The target was a THUMP-like domain-containing protein from Propionibacteriaceae.

Target sequence: MAAPQAFVYEPDGAVVRAGLTDELARLLRADRLDAHAAYLTAPHHLPTPFAEAFAVSEVLPFDEKALRAWVRERGVGTLEIKKRGLDVDPAALRRRLKPKGRAAATLILTPSPSGALALVCSRA

Starting nanobody, numbered sequentially along the chain: QVQLVESGGGLVRTGGSLRLSCAASGSTQYIIYRKWYRQAPGLQREWIATISTTGELTYASSVEGRFTGSRENEETVYLYLNNLEPEDTAVYYCEVFNGLDVKFYWGQGTQVTVSS

Backbone model:
């Protein structure tokens, strides 16, 4: 397992259902973000049909006050929230974050050894 | 662990310029971004700019067009402050997230004071 690095990979659902996430990690020379989450991370971008790649531009603690402040601070209005391995309703969270600006952003929510994180990302 | 030192602050007149520096040391290979923020006495801190590991720059609207970030190397980034106004008076901080130990770090700050 590794902490978040510059790139995060979301394995295709078929890879996860087949139990092949560790094989994909070896192919990408990437590590799991958490033992139970299917996200992988690496310092590099390797194109693959088996995962969607995201470039990480910021990391935030998964804390609703911190996320709401960030949304306001960055003027986010179009907010995509992705998650695996957390007990969170993304639609309800998005509403509570009150995204009313003009910018677009993607957050990946993930557990980690030091607690849940929100990764600010763009598709690579 | 990571240590950050901000420098380059000072006293300038309205319309003046400064270059702030954020130097990182320690386990720097896992730093994903550098974030600049500022805080005036009695106010909440304000995000100013972010420089990602890939070199992407984003700015707060209050400073866009006046402030410019740049990356000198893996340890040091700069923030160029131009056309300074009295409301830019604050302590300026640099923040990072270090992926190695999953912790946030910031420095002691550097004071910028803009006189009328």
């Amino acid at each position: 397992m590794a902490a978040p690095q510059a790139f995060v990979y979301e394995p295709d659902g078929a890879v996860v259902r087949a139990g092949l996430t560790d094989e994909l990690a070896r192919l990408l020379r990437a590590d799991r973000l958490d033992a139970h989450a299917a996200y992988l991370t690496a310092p590099h971008h390797l194109p693959t049909p088996f995962a969607e790649a995201f470039a990480v531009s910021e990391v935030l603690p998964f804390d609703e006050k911190a996320l709401r402040a960030w949304v306001r601070e960055r003027g986010v209005g179009t907010l995509e929230i992705k998650k695996r391995g957390l007990d969170v309703d993304p639609a309800a969270l998005r509403r509570r974050l009150k995204p009313k600006g003009r910018a677009a952003a993607t957050l990946i929510l993930t557990p980690s050894p030091s607690g849940a994180l929100a990764l600010v990302c763009s598709r690579a | 662990q990571v240590q950050l030192v901000e420098s380059g602050g000072g006293l300038v007149r309205t319309g003046g310029s400064l270059r702030l520096s954020c130097a990182a040391s320690g386990s720097t290979q896992y730093i994903i971004y550098r974030k600049w923020y500022r805080q005036a006495p009695g106010l909440q801190r304000e995000w100013i700019a972010t420089i990602s590991t890939t070199g992407e720059l984003t700015y707060a609207s209050s400073v866009e067009g006046r402030f410019t970030g740049s990356r000198e190397n893996e340890e040091t980034v700069y923030l160029y402050l131009n056309n300074l106004e009295p409301e830019d008076t604050a302590v300026y901080y640099c923040e990072v997230f270090n992926g190695l130990d999953v912790k946030f770090y910031w420095g002691q700050g550097t004071q910028v004071t803009v006189s009328s």

Nothing was measured in a laboratory, and every structure and outcome described here was computed.

Trial 1 changed the binder's tyrosine 33 to glutamine, valine 102 to tyrosine and phenylalanine 104 to lysine. With these applied, predicted binding was greatly reduced. Tyr33 in CDR1 had lain along target Ser57, Glu58 and Val59, hydrogen bonding to the Val59 backbone. In CDR3, Val102 had touched target Ser114, and Phe104 had covered target Val59, Leu60 and Pro61. The variant could not be placed reliably, and no single substitution could be blamed. The starting nanobody remained the working design.

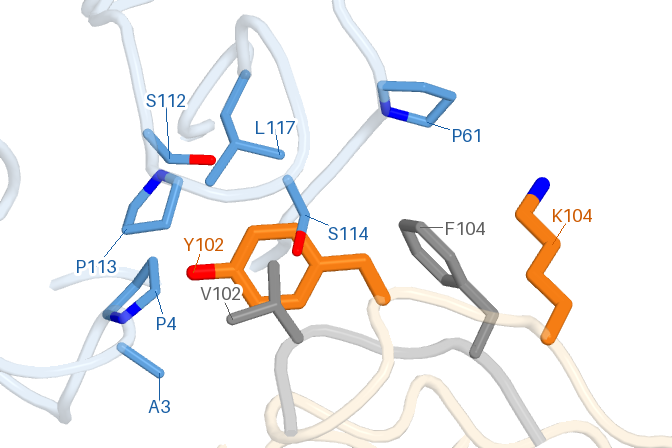
Valine 102 to tyrosine and phenylalanine 104 to lysine, with old side chains gray, new ones orange, and target residues including Pro61 and Ser114 blue. The close-ups each come from a single predicted structure, whose polar contacts are dashed; the text goes by what most predictions agree on, which may be fewer bonds.

Trial 2 took glutamate 56 to isoleucine in CDR2, and the predicted outcome was a large gain of affinity. The glutamate had made no stable contact, whereas Ile56 rested against Ser57 on a target strand. The branched hydrocarbon probably supplied packing where a carboxylate had preferred to stay in water. This variant became the working design.

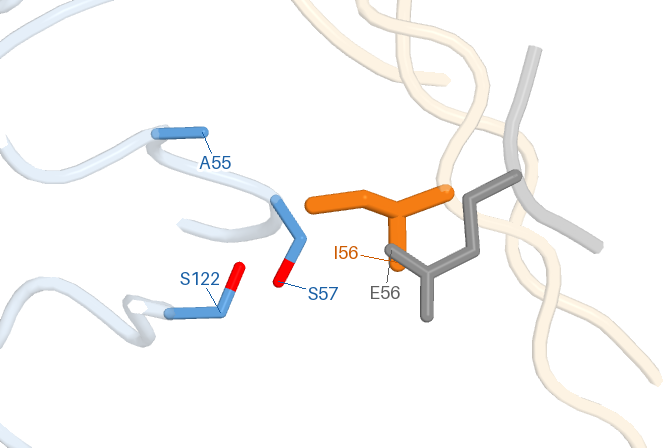
Glutamate 56 to isoleucine, beside target Ala55, Ser57 and Ser122.

In trial 3, one substitution was made in CDR2: threonine 54 to serine. The result was a steep decline in modelled binding. Thr54 had leaned on target Phe7, and the variant had no dependable pose. Serine keeps the hydroxyl but lacks the methyl group, which may have mattered with the surrounding binder residues as they then stood.

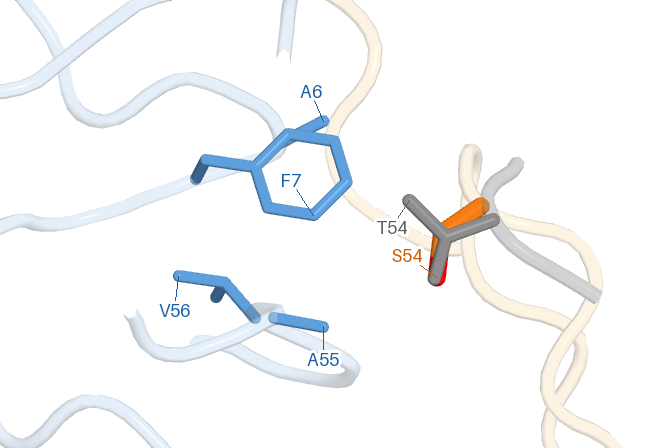
Threonine 54 to serine, overlaid on the earlier pose near target Ala6, Phe7 and Val56.

With phenylalanine 97 changed to leucine in trial 4, binding was expected to be much weaker. This CDR3 ring had sat against target Val59 and Leu117. No trustworthy pose emerged for the variant, but leucine is also hydrophobic, so the loss suggested that this patch needed the size or flat face of the ring. Phe97 was retained.

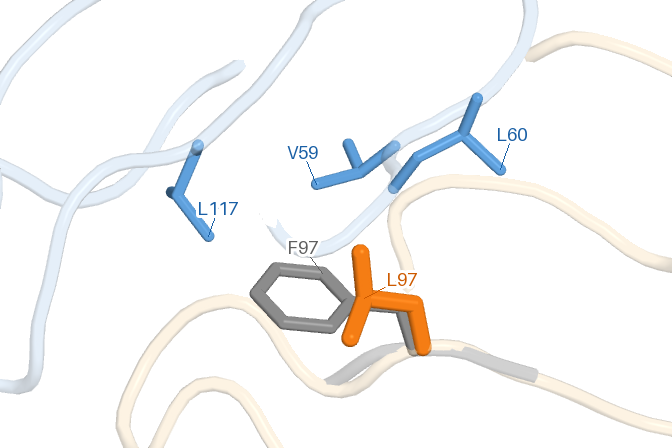
Phenylalanine 97 to leucine, overlaid on the earlier pose near target Val59, Leu60 and Leu117.

Trial 5 combined tyrosine 30 to phenylalanine, tyrosine 33 to phenylalanine, serine 52 to asparagine and valine 102 to isoleucine. The prediction was a large loss of affinity. In the working design, Tyr30 had met target Gln5, Ser52 target Ser57, and Val102 target Ser114. Removing the Tyr33 hydroxyl may have cost the hydrogen bond to the target's Val59 backbone, but the variant's placement was too uncertain to confirm this. The set was dropped.

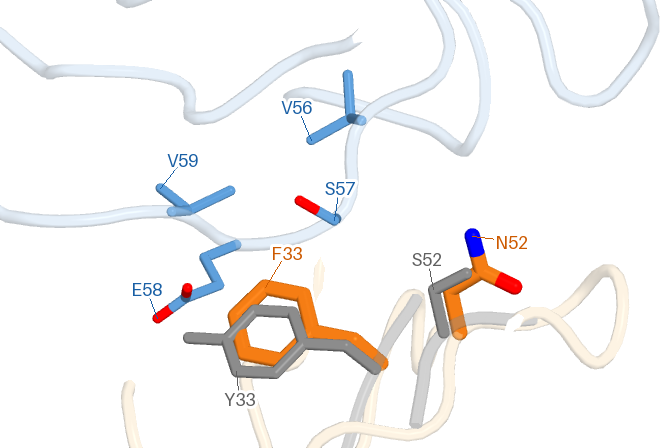
Tyrosine 33 to phenylalanine and serine 52 to asparagine, along target Val56 through Val59.

Trial 6 made three substitutions: serine 52 to alanine, glycine 99 to tyrosine and phenylalanine 104 to leucine. Computed binding declined sharply. Where Gly99 in CDR3 had only grazed target Ala3, Tyr99 contacted target Ala3 and Pro4 and hydrogen bonded to the Pro4 backbone. Binder Ile32 also reached target Val59, and binder Tyr37 bonded to target Glu73. However, Ala52 kept little contact with target Ser57, and Leu104 lost the ring's hold on target Val59 and Pro61. Those losses may have outweighed the gains, or the bulky Tyr99 may itself have been costly.

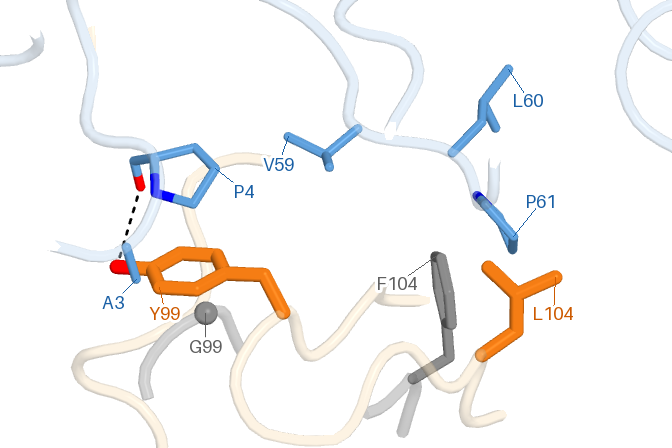
Glycine 99 to tyrosine and phenylalanine 104 to leucine, with target Ala3, Pro4, Val59 and Pro61.

Trial 7 changed tyrosine 33, threonine 54 and glycine 99 each to serine. With these in place, predicted binding was greatly enhanced. Ser33 gave up the tyrosine's packing and hydrogen bonded to the target backbone at Ser57 instead of Val59. Ser54 nestled among target Ala6, Phe7 and Ala55 and bonded to the Val56 backbone, while Ser99 made only glancing contacts. Binder Ile32 gained target Val59, and framework Tyr37 gained packing and a hydrogen bond with target Glu73.

Ser54 alone had been harmful, so its effect evidently depended on the other substitutions. One reading was that removing the Tyr33 ring let small hydroxyl side chains settle against the target strand's backbone. All three serines entered the working design.

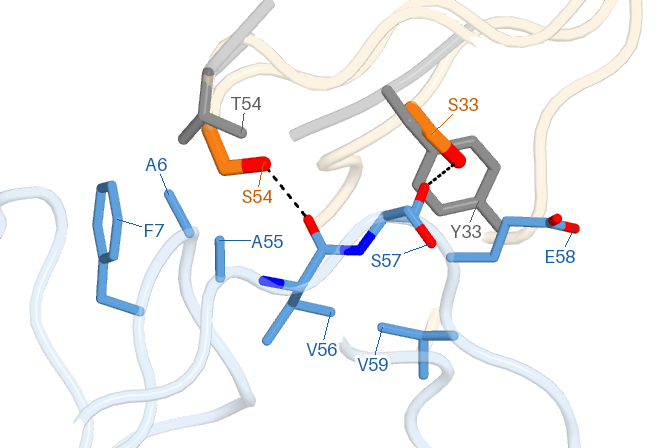
Threonine 54 to serine and tyrosine 33 to serine, with target Ala6, Phe7 and Ala55 through Val59.

Trial 8 took serine 33 to isoleucine, serine 52 to valine, leucine 100 to histidine and valine 102 to tyrosine. The predicted outcome was a large loss of affinity. Tyr102 spread across the target's loops around Pro4 and Pro113, Val52 still met target Ser57, and His100 found no steady partner. Ile33 lay against target Ser57 and Glu58 without the serine's backbone hydrogen bond, and its neighbor Ile32 left target Val56 and Val59 for Ala6. The extra loop contact apparently could not compensate for a poorer fit along the strand.

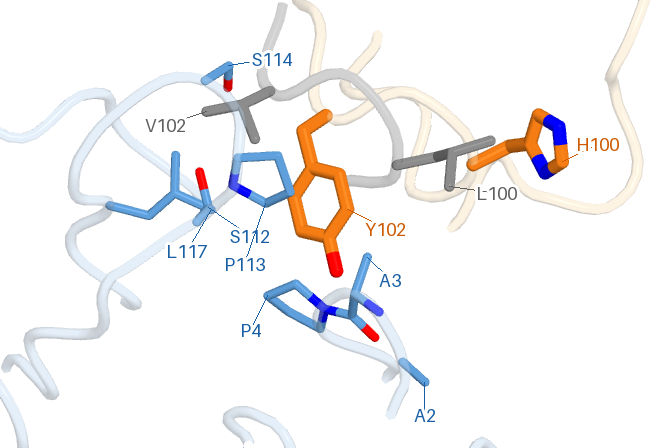
Valine 102 to tyrosine and leucine 100 to histidine near target Pro4, Pro113 and Ser114, with the old binder overlaid on the new pose.

In trial 9, a single substitution was made in CDR1: lysine 35 to glutamine. The outcome was a severe decline in expected binding. Lys35 had formed a salt bridge with target Glu58, despite lying near the positive target Arg74. Neutral Gln35 held no stable contact, and the binder adopted a different pose. The salt bridge therefore seemed to help orient the binder, and Lys35 stayed.

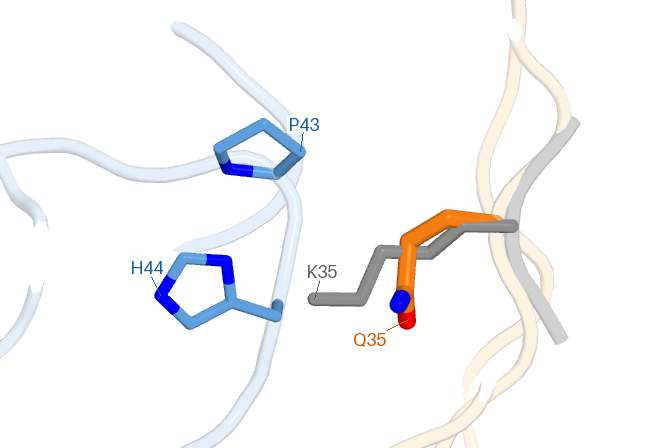
Lysine 35 to glutamine with target Pro43 and His44, the old binder overlaid on the new pose.

With leucine 100 changed to arginine in trial 10, modelled binding was reduced. Leu100 in CDR3 had only brushed target Ser114, whereas Arg100 made a backbone hydrogen bond to it. That added bond did not explain the decline, and the working design kept its leucine.

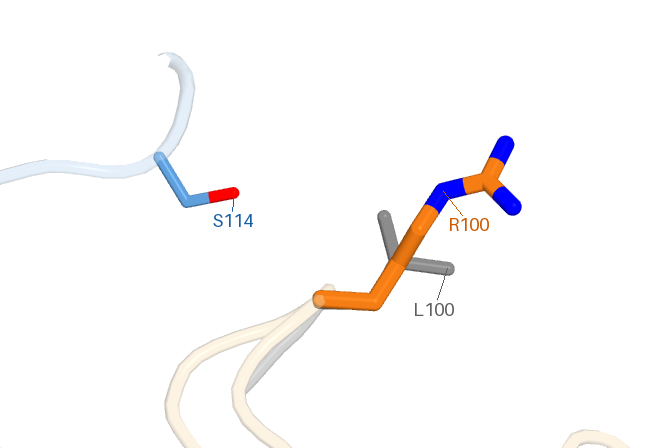
Leucine 100 to arginine, beside target Ser114.

Trial 11 combined isoleucine 32 to leucine, serine 99 to valine, aspartate 101 to glutamate and phenylalanine 104 to tyrosine. The prediction was essentially no change in affinity. Leu32 kept target Gln5, Val56 and Val59 and added Pro4, while Val99 settled against target Pro4 and Val59. Binder position 101 still had no steady contact, and Tyr104 kept a ring on target Pro61. Preserving the chemistry at 32 and 104 probably made the set tolerable, but it was not carried forward.

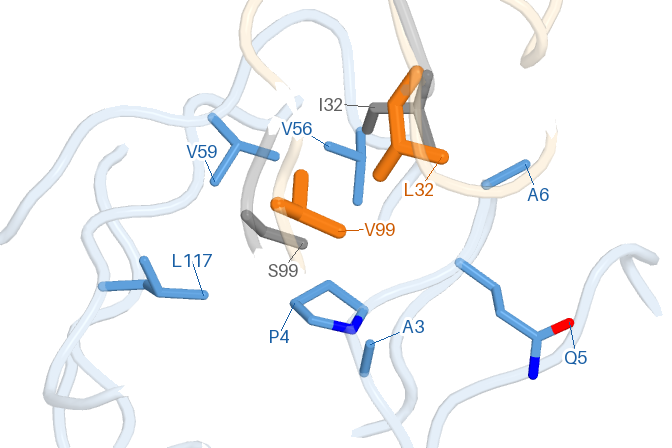
Isoleucine 32 to leucine and serine 99 to valine, with target Pro4, Gln5, Val56 and Val59.

Trial 12 made one substitution in CDR2, threonine 53 to histidine, and computed binding stayed about the same. Both side chains merely skimmed target Ala6, suggesting that this position lay at the rim with room for a ring. Binder Val102 picked up target Pro61 to no evident benefit. The working design was unchanged.

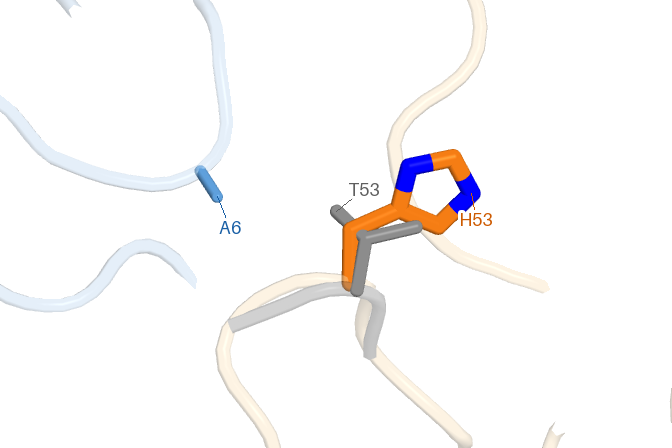
Threonine 53 to histidine, beside target Ala6.

Trial 13 changed tyrosine 30 to glutamate, isoleucine 56 to alanine, phenylalanine 97 to valine and phenylalanine 104 to methionine. With these applied, binding was predicted to be far weaker. Tyr30 had touched target Ala3, and Ile56 target Ala55 and Ser57. Phe97 had spanned target Val59, Leu60, Pro61 and Leu117, with Phe104 also on that proline. The variant could not be positioned with confidence, plausibly because all three binder loops lost nonpolar surface at once.

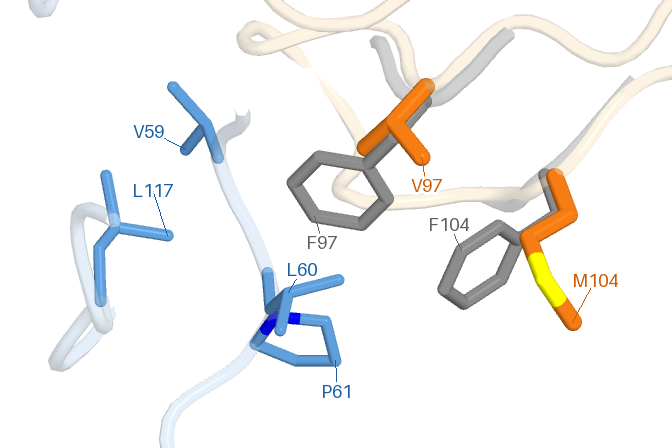
Phenylalanine 97 to valine and phenylalanine 104 to methionine, overlaid on the earlier pose near target Val59, Pro61 and Leu117.

Trial 14 took isoleucine 32 to aspartate, serine 52 to arginine, serine 54 to tryptophan and serine 99 to tyrosine. The computed outcome was a large loss of affinity. Arg52 hydrogen bonded to the target backbone at Pro4, Gln5 and Val56, and Tyr99 met target Ala3. Yet Asp32 kept only target Val59, placing a charge against a hydrophobic side chain, and Trp54 moved to target Gln5, Ala6 and Pro43. The hydrogen bonds from binder positions 33 and 54 to the target strand both disappeared. The larger residues probably disrupted the close fit that the serines had allowed.

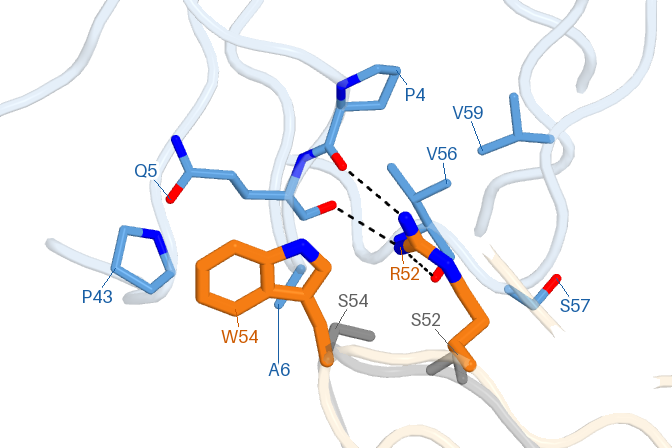
Serine 54 to tryptophan and serine 52 to arginine near target Gln5, Ala6, Pro43 and Val56, with the old binder overlaid on the new pose.

In trial 15, four substitutions were made: threonine 28 to isoleucine, serine 52 to alanine, threonine 53 to serine and leucine 100 to arginine. The outcome was an improvement in predicted binding. Position 28 in CDR1 had no stable contact before or after, Ala52 stayed against target Ser57, and Ser53 still only grazed target Ala6. Arg100 again made a backbone hydrogen bond to target Ser114, but it had been unfavorable alone, so the contacts did not account for the gain. The four joined the working design as a set.

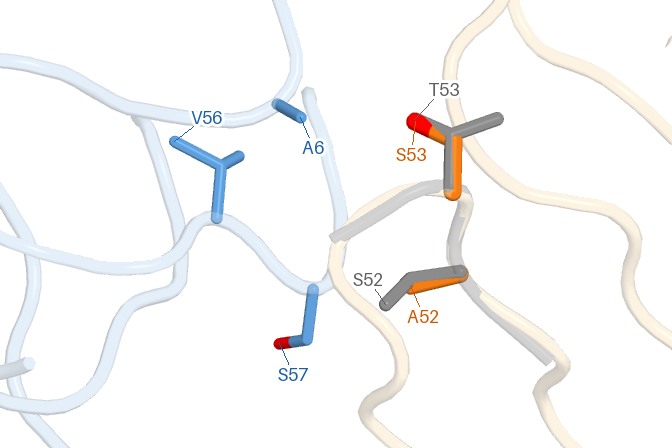
Serine 52 to alanine and threonine 53 to serine, with target Ala6, Val56 and Ser57.

Trial 16 changed tyrosine 30 to leucine, serine 33 to threonine and threonine 50 to leucine. With these in place, expected binding was roughly maintained. Thr33 preserved the hydrogen bond to the target's Ser57 backbone and added packing against Ser57 and Glu58. Meanwhile, Leu30 loosened the contact with target Ala3, as did Leu50 in CDR2 with target Glu58. Gains and losses may have cancelled, and the set was not adopted.

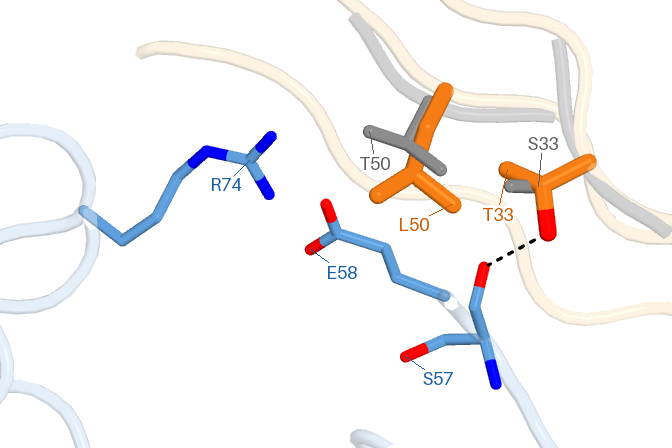
Serine 33 to threonine and threonine 50 to leucine, with target Ser57, Glu58 and Arg74.

Trial 17 combined serine 54 to methionine, isoleucine 56 to alanine, phenylalanine 97 to tyrosine and valine 102 to alanine. The prediction was a large loss of affinity. Met54 still touched target Ala6 and Phe7 but lost the bond to the Val56 backbone, and Ala56 lost its packing altogether. Tyr97 no longer reached target Leu117, and Ala102 scarcely met target Ser114. Binder Ser99 picked up both of those residues, but Tyr37 and Arg100 lost their hydrogen bonds to the target. The damage was probably shared among several positions.

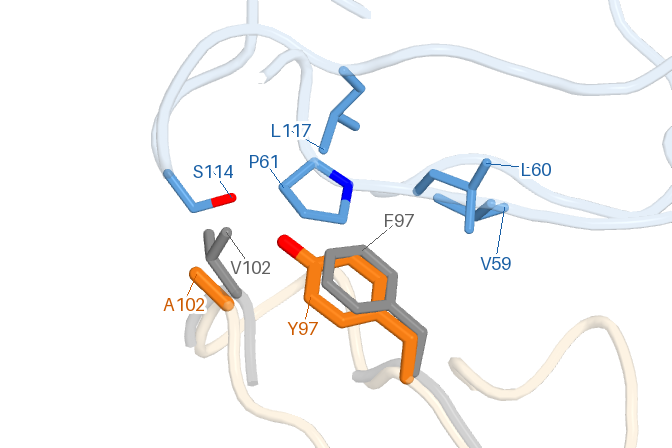
Phenylalanine 97 to tyrosine and valine 102 to alanine, with target Val59, Pro61, Ser114 and Leu117.

The best design overall came from trial 15. It carried Ile28, Ser33, Ala52, Ser53, Ser54, Ile56, Ser99 and Arg100, had a confidently modelled interface, and was predicted to bind far better than the starting nanobody.

Final sequence: QVQLVESGGGLVRTGGSLRLSCAASGSIQYIISRKWYRQAPGLQREWIATIASSGILTYASSVEGRFTGSRENEETVYLYLNNLEPEDTAVYYCEVFNSRDVKFYWGQGTQVTVSS

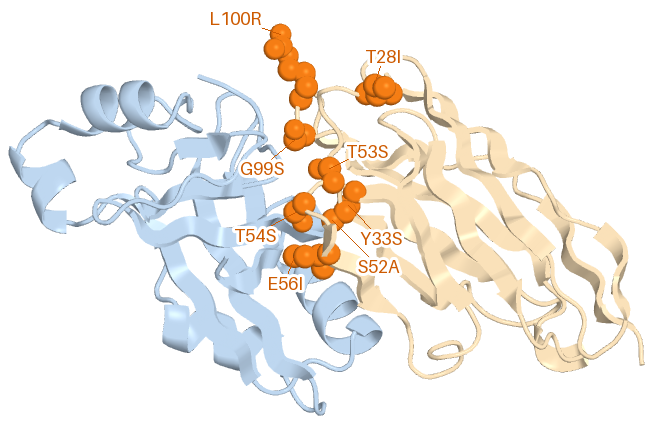
The final complex, with the target pale blue, the binder pale orange and side chains that differ from the start as orange spheres.

The predictions favored a binder fitted closely along the target strand from Ala55 to Pro61. Small hydroxyl residues at binder positions 33 and 54 bonded to its backbone, although Ser54 was favorable only when introduced with Ser33 and Ser99. Aliphatic side chains at binder positions 32 and 56 packed along the same strand, with Ile56 giving the only gain traced to one substitution. Phenylalanine at 97 covered the target's hydrophobic patch around Val59 and Leu117, and an aromatic ring at 104 sat on target Pro61. Binder Lys35 supplied a positive partner for target Glu58, while framework Tyr37 and Trp47 met the target helix carrying Glu73 and Arg74.

The predictions disfavored neutralizing binder Lys35 or shrinking Phe97, along with combinations that enlarged positions 52 or 54, trimmed 56 or removed the ring at 104. Binder positions 53 and 101 appeared more permissive. Tyrosines at 99 or 102 reached the target's loops, but were never favored at the expense of contacts along the strand.